Client: The target is a glycosyltransferase 2-like domain-containing protein from Flavobacteriaceae, possibly just one domain of it, and the site combines strand, helix and loop residues. My binder is a nanobody.

Target sequence: MNVIISFTTIPSRIGKIKPMIESICNQTLKPDSIILWLPKVYKRIQRETIIPDFIKNAPIKIKLCDDVGPFTKLYYSLKQEWDNKETLIVTVDDDVYYPPKFLKTLLKYAKKYPDKAIGYRGRILKDKCDYSTSLKFFGSPSRKPLQVDIITGTWGAAYRVKFFDLDIFNDEIIKSNFMVDDIWITGNLAKNGVERIILKNVGVRLINDIHDIDPLWKINKESNNNNKLLEYFKGII

Starting nanobody: EVQLVESGGGLVQAGGSLRLSCVASGIDFAGHQFAWYRQPPGNERDWVATINKTVTLYADSVKGRFTVSRDNAKNTLYLQMNSLEPEDTATYYCWDVDGQIWGQGTLVTVSS

The predicted pose of the binder on its target:
Amino acid sequence: MNVIISFTTIPSRIGKIKPMIESICNQTLKPDSIILWLPKVYKRIQRETIIPDFIKNAPIKIKLCDDVGPFTKLYYSLKQEWDNKETLIVTVDDDVYYPPKFLKTLLKYAKKYPDKAIGYRGRILKDKCDYSTSLKFFGSPSRKPLQVDIITGTWGAAYRVKFFDLDIFNDEIIKSNFMVDDIWITGNLAKNGVERIILKNVGVRLINDIHDIDPLWKINKESNNNNKLLEYFKGII
Amino acid sequence: EVQLVESGGGLVQAGGSLRLSCVASGIDFAGHQFAWYRQPPGNERDWVATINKTVTLYADSVKGRFTVSRDNAKNTLYLQMNSLEPEDTATYYCWDVDGQIWGQGTLVTVSS
């Protein structure tokens, strides 16, 4: 099984993500590749003086792309691997520490549950069209994986390319819902009959010094886009 | 200073009932999601129930017997425990999901 770690970052953070880079590069189980997707707005950054040496010298492939918001960390790896349906794409975040056995544990569960999307944070919705009815879970509350309605992509998630059809690349919906990638990904999984589970946390934790730089939660907090996208998936999630 | 203080634990006979309270201070209680956990002697903490504004979710082992509720005016989270069994013996903790803060716990002992 081909295993890809996939992530993105922003200009204000890229110089400070060394702890995260070291954590994904020091896994006891090595992925087949680690890919940093950099939106094209960072073209000047990639011109030698801006990309830090700790990234340039790491076993990380750096690829330019168009910006599709937080979804950037999954979108382009899905496109790249589209013909390799059994590829496992592990999305990670630039503001998170990943303990040495993170990938090994995640891959263990991906093999045990080959037809399920796997994350570490998620939500259960009482009303599937009203995001305000969601219960938040920061890791499964027990040793058993928890089935959730939405994987909220933070702390890591694992998806097989075969879980998606071409609808995942609907650029109109993605652009209209730029900051609501979790519901877009989850709705497409649900449409294809793919269950979503979350695991108990294995020591994954935020790096506050990085997390506090331009946090996306402040941008999305006052938006009603969550409910609009839930309505789009009415009867499916 | 943020604090969660549990109370209401004690000794109870099997089949009995007990109501636990968790009083919060120093937080926006009404806006936060809370949970109850329990730690049986010599074991890890197990999830019991979760509540946000009006939505609740229960572990299978307590569903139908336990009820979580909240009083936002009093900044208090409750756990009503009915039909108690010896297996319910544990230290019970409240957990502020948004604040990531544990209470200190209250011991419940269910005797046969």

What does the site offer?

Consultant: The target's strands present hydrophobic Ile124, Leu135, Phe137 and Phe138 along with Lys136. Ser132 and Thr133 are helical, and loops supply Lys126, Ser134, Pro141, Arg143 and Lys200. Numbering is sequential along each chain, not an antibody scheme. All the structures and binding effects we discuss are computed, and none is measured.

Client: What does D98T, in CDR3, do in the first round?

Consultant: It is predicted to impair binding severely. The binder's Asp98 forms a salt bridge with the target's Lys136, which neutral threonine cannot do. That loss is a plausible cause, though the edited nanobody has no reliable placement to inspect. The starting sequence remains the working design.

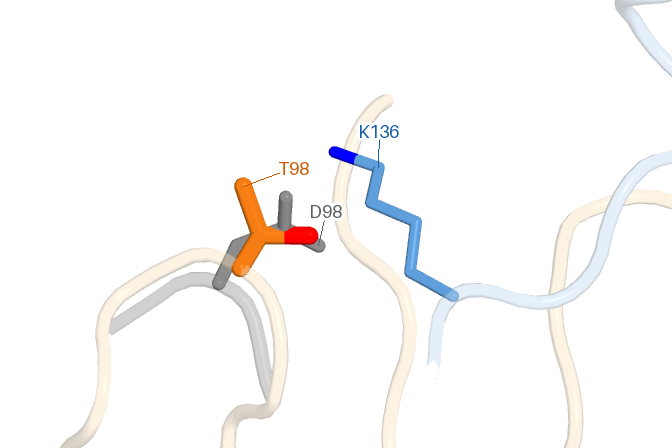
D98T is shown with target Lys136, with the old side chain in gray, the new one in orange and the target's residues in blue. Throughout, dashed lines are the polar contacts of just the one model drawn; the text counts only contacts that most of the models share.

Client: And V55A, in CDR2?

Consultant: Predicted binding is improved, so Ala55 enters the working design. Valine rests against the target's Lys126, Thr133 and Leu135, while alanine keeps Lys126 and Leu135 and gives up Thr133. I infer that a smaller side chain sits more comfortably here.

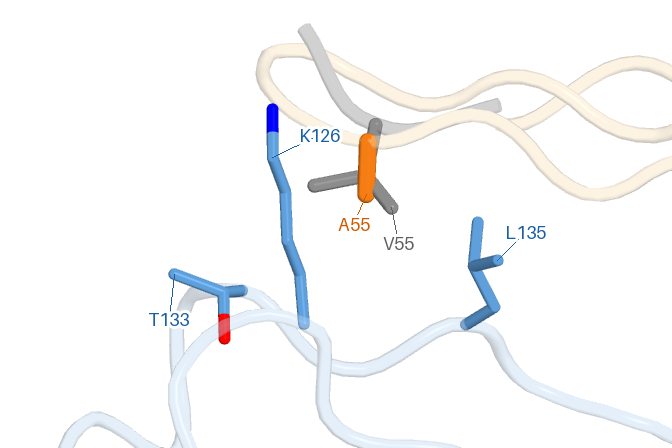
V55A is shown with target Lys126, Thr133 and Leu135.

Client: How does L57P fare, in the same loop?

Consultant: It comes out far behind in the prediction and is dropped. The binder's Leu57 lies against the target's hydrophobic Leu135 and Phe137, and with proline no dependable bound arrangement emerges. Proline has less reach and constrains the backbone, and either could matter.

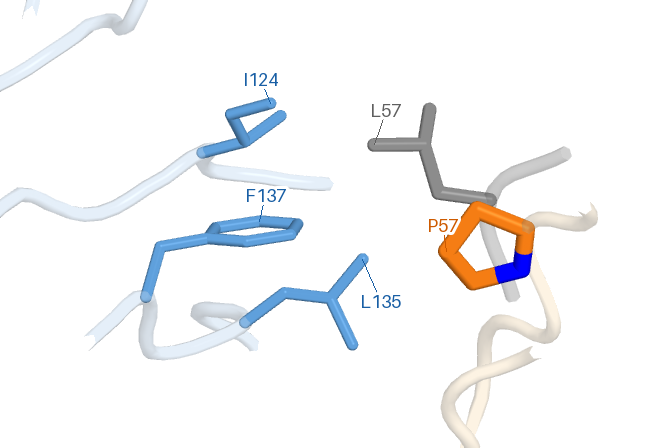
L57P appears with target Ile124, Leu135 and Phe137.

Client: What about T50R, also in CDR2?

Consultant: Predicted binding is sharply reduced, so Thr50 stays. In the working design it touches the target's Leu135, whereas the arginine variant cannot be placed with confidence. A long, charged side chain probably fits poorly against that hydrophobic surface.

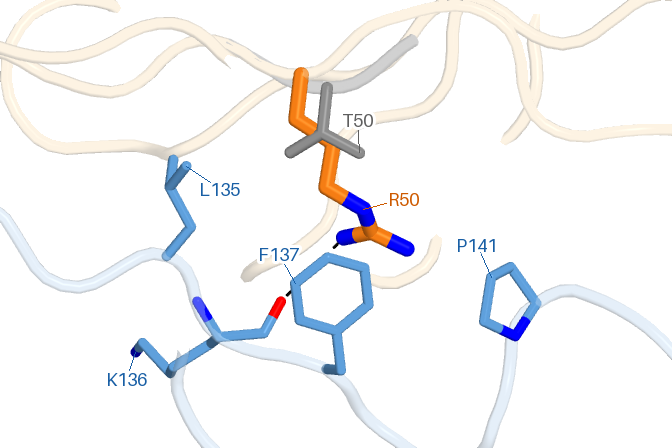
T50R is drawn with target Leu135, Lys136, Phe137 and Pro141.

Client: What happens with Q33W, in CDR1?

Consultant: This edit is predicted to impair binding greatly and is not kept. The binder's Gln33 nestles against the target's Leu135 and Lys136 and hydrogen-bonds to the backbone of Lys136. Tryptophan yields no trustworthy complex, perhaps because its rigid rings cannot reproduce that bond in the same space.

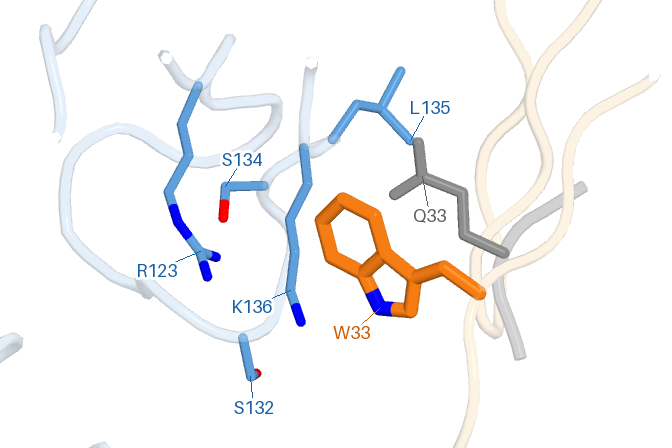
Q33W is shown with target Arg123, Ser132, Ser134, Leu135 and Lys136.

Client: And N52Y, back in CDR2?

Consultant: It comes out ahead in the prediction and joins Ala55 in the working design. Asparagine hydrogen-bonds to the backbone of the target's Ser134 and touches Leu135, while tyrosine lies against Thr133 instead. Elsewhere, the backbone of the binder's Thr56 gains a hydrogen bond to target Lys126. Binder Tyr37 loses contact with target Pro141, and binder Glu44 loses its salt bridge to target Lys200. The ring's packing and the new bond may together outweigh those losses.

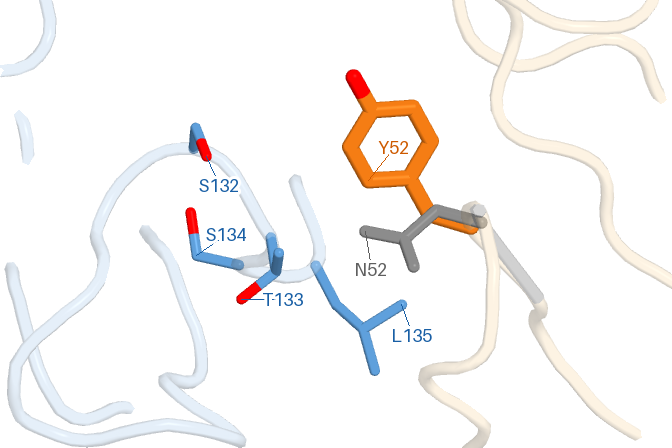
N52Y appears with target Ser132, Thr133, Ser134 and Leu135.

Client: What does V97S do in CDR3?

Consultant: Predicted binding is reduced, and Val97 is retained. Valine sits against the ring of the target's Phe138, which serine only grazes. A small polar group seems a poor substitute for that hydrophobic contact, even though binder Thr50 gains a contact with target Phe137.

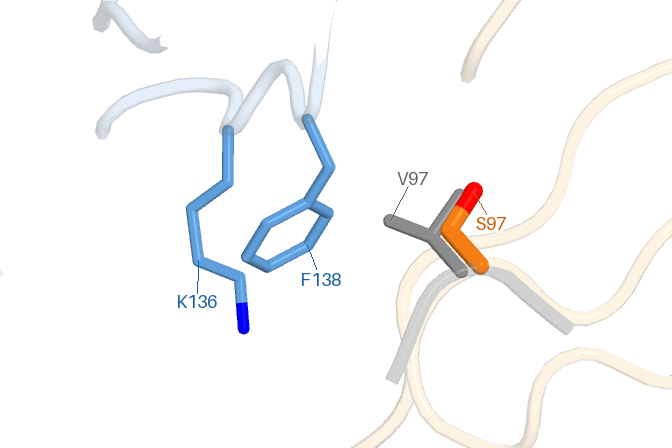
V97S is drawn with target Lys136 and Phe138.

Client: How about D98Y, next door?

Consultant: It comes out behind in the prediction, so Asp98 stays. Tyrosine still leans on the target's Lys136, but the salt bridge is gone. Both neutral replacements fall behind aspartate, which suggests that the negative charge matters here.

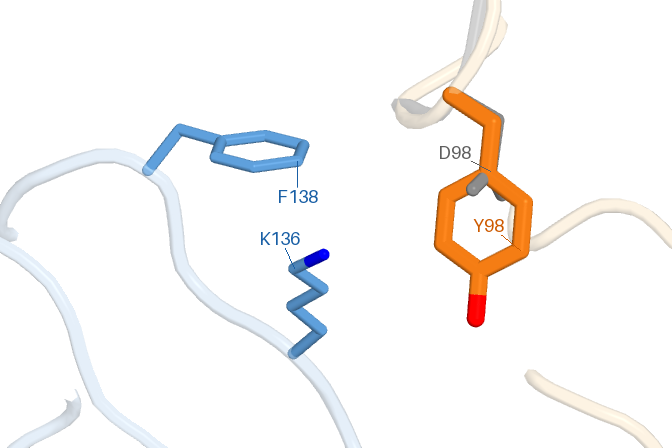
D98Y is shown with target Lys136 and Phe138.

Client: What comes of T56I, in CDR2?

Consultant: Predicted binding is essentially unchanged, and the working design keeps Thr56. The hydrogen bond to the target's Lys126 comes from this residue's backbone, so isoleucine makes it too.

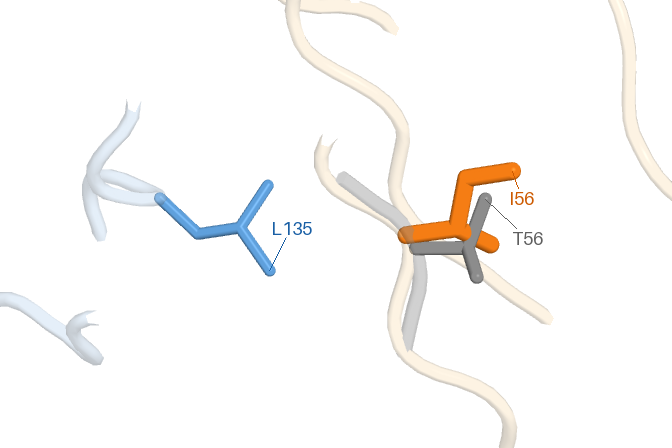
T56I appears with target Leu135.

Client: And Y52E, in that same loop?

Consultant: That is predicted to impair binding heavily, so Tyr52 remains. Tyrosine's packing against the target's Thr133 disappears, and glutamate merely brushes Ser132, Ser134 and Leu135. Binder Gln100 picks up a contact with target Phe138, without making up the difference. The likely cost is trading a broad ring for a charge with no partner.

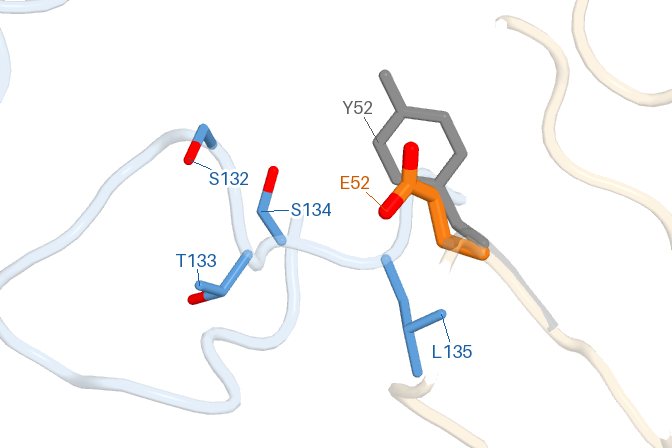
Y52E is drawn with target Ser132, Thr133, Ser134 and Leu135.

Client: What does the round with T56S show?

Consultant: It comes out about level in the prediction, and Thr56 again stays. Serine preserves the backbone hydrogen bond to the target's Lys126. With threonine, isoleucine and serine faring alike, this side chain appears to matter little.

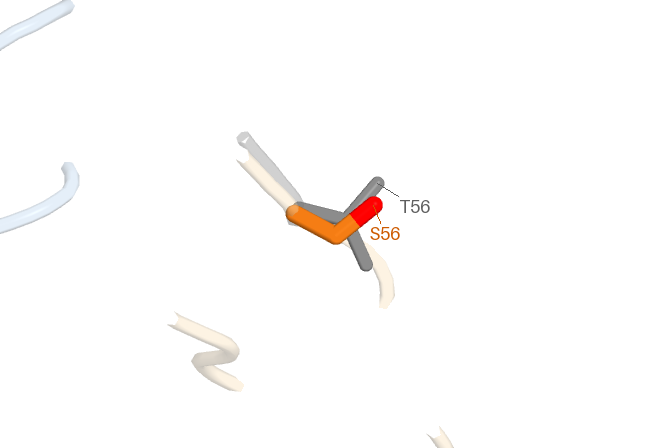
T56S is shown with no target residue close enough to be drawn.

Client: How does T54D, also in CDR2, turn out?

Consultant: It is predicted to improve binding, and Asp54 is carried into the working design. Neither threonine nor aspartate makes a lasting contact with the target, so local contacts do not explain the gain. Elsewhere, the binder's framework residue Glu44 regains its salt bridge with target Lys200. Extra negative charge might suit this lysine-rich site, but that is an inference.

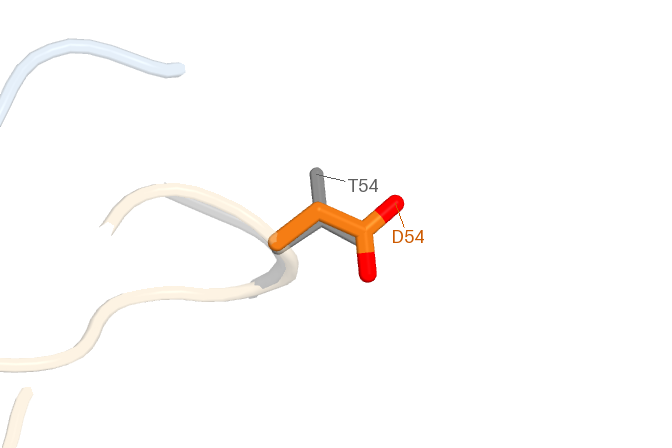
T54D appears with no target residue near enough to be drawn.

Client: What about L57R?

Consultant: Predicted binding is reduced, so Leu57 is kept. In the current working design, leucine rests on the target's Phe137, whereas arginine contacts Ile124 instead. Taken with the proline result, this suggests that the position needs a hydrophobic side chain able to reach Phe137.

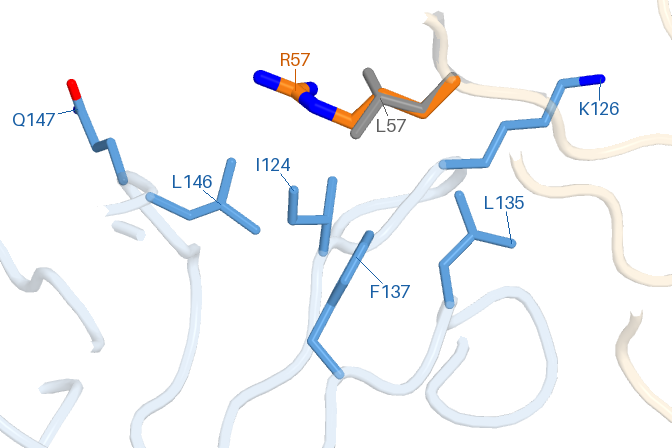
L57R is drawn with target Ile124, Lys126, Leu135, Phe137, Leu146 and Gln147.

Client: And A55R?

Consultant: It comes out far behind in the prediction and is discarded. Arginine keeps alanine's contacts with the target's Lys126 and Leu135 and adds a hydrogen bond to the backbone of target Leu125, so the contacts alone do not account for the drop. Crowding or repulsion from Lys126 could, and crowding would also fit alanine's advantage over valine.

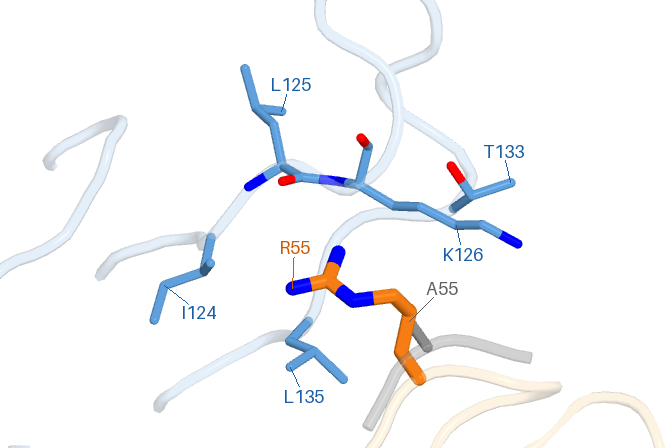
A55R is shown with target Ile124, Leu125, Lys126, Thr133 and Leu135.

Client: Which design is best overall?

Consultant: The one carrying V55A, N52Y and T54D, all in CDR2. Its predicted binding is greatly improved over the start, with moderate confidence in the modelled interface.

Final nanobody: EVQLVESGGGLVQAGGSLRLSCVASGIDFAGHQFAWYRQPPGNERDWVATIYKDATLYADSVKGRFTVSRDNAKNTLYLQMNSLEPEDTATYYCWDVDGQIWGQGTLVTVSS

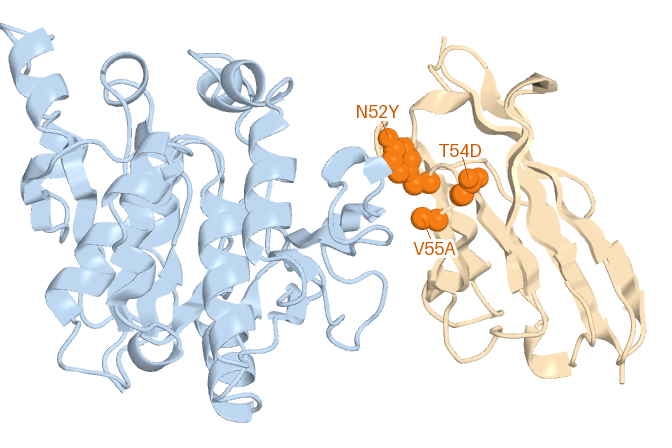
The whole final complex is shown with the target in pale blue, the binder in pale orange and the side chains that differ from the start as orange spheres.

Client: So what does this target want from a binder?

Consultant: The predictions favor hydrophobic cover for its exposed strand, with polar partners alongside. The binder's Leu57 meets target Phe137, and its Val97 meets target Phe138. Target Lys136 takes a backbone hydrogen bond from binder Gln33 and a salt bridge from binder Asp98. In the framework, Glu44 pairs with target Arg143 and Lys200, and Trp47 covers target Pro141, though no edit tests either position.

Within CDR2, the predictions favor an aromatic ring at 52 against target Thr133, a small side chain at 55 beside target Lys126 and Leu135, and aspartate at 54, for less certain reasons. Position 56 bonds through its backbone and tolerates both alternatives tried. They disfavor arginine at 50, 55 or 57, proline at 57, tryptophan at 33, glutamate at 52, serine at 97 and loss of the negative charge at 98.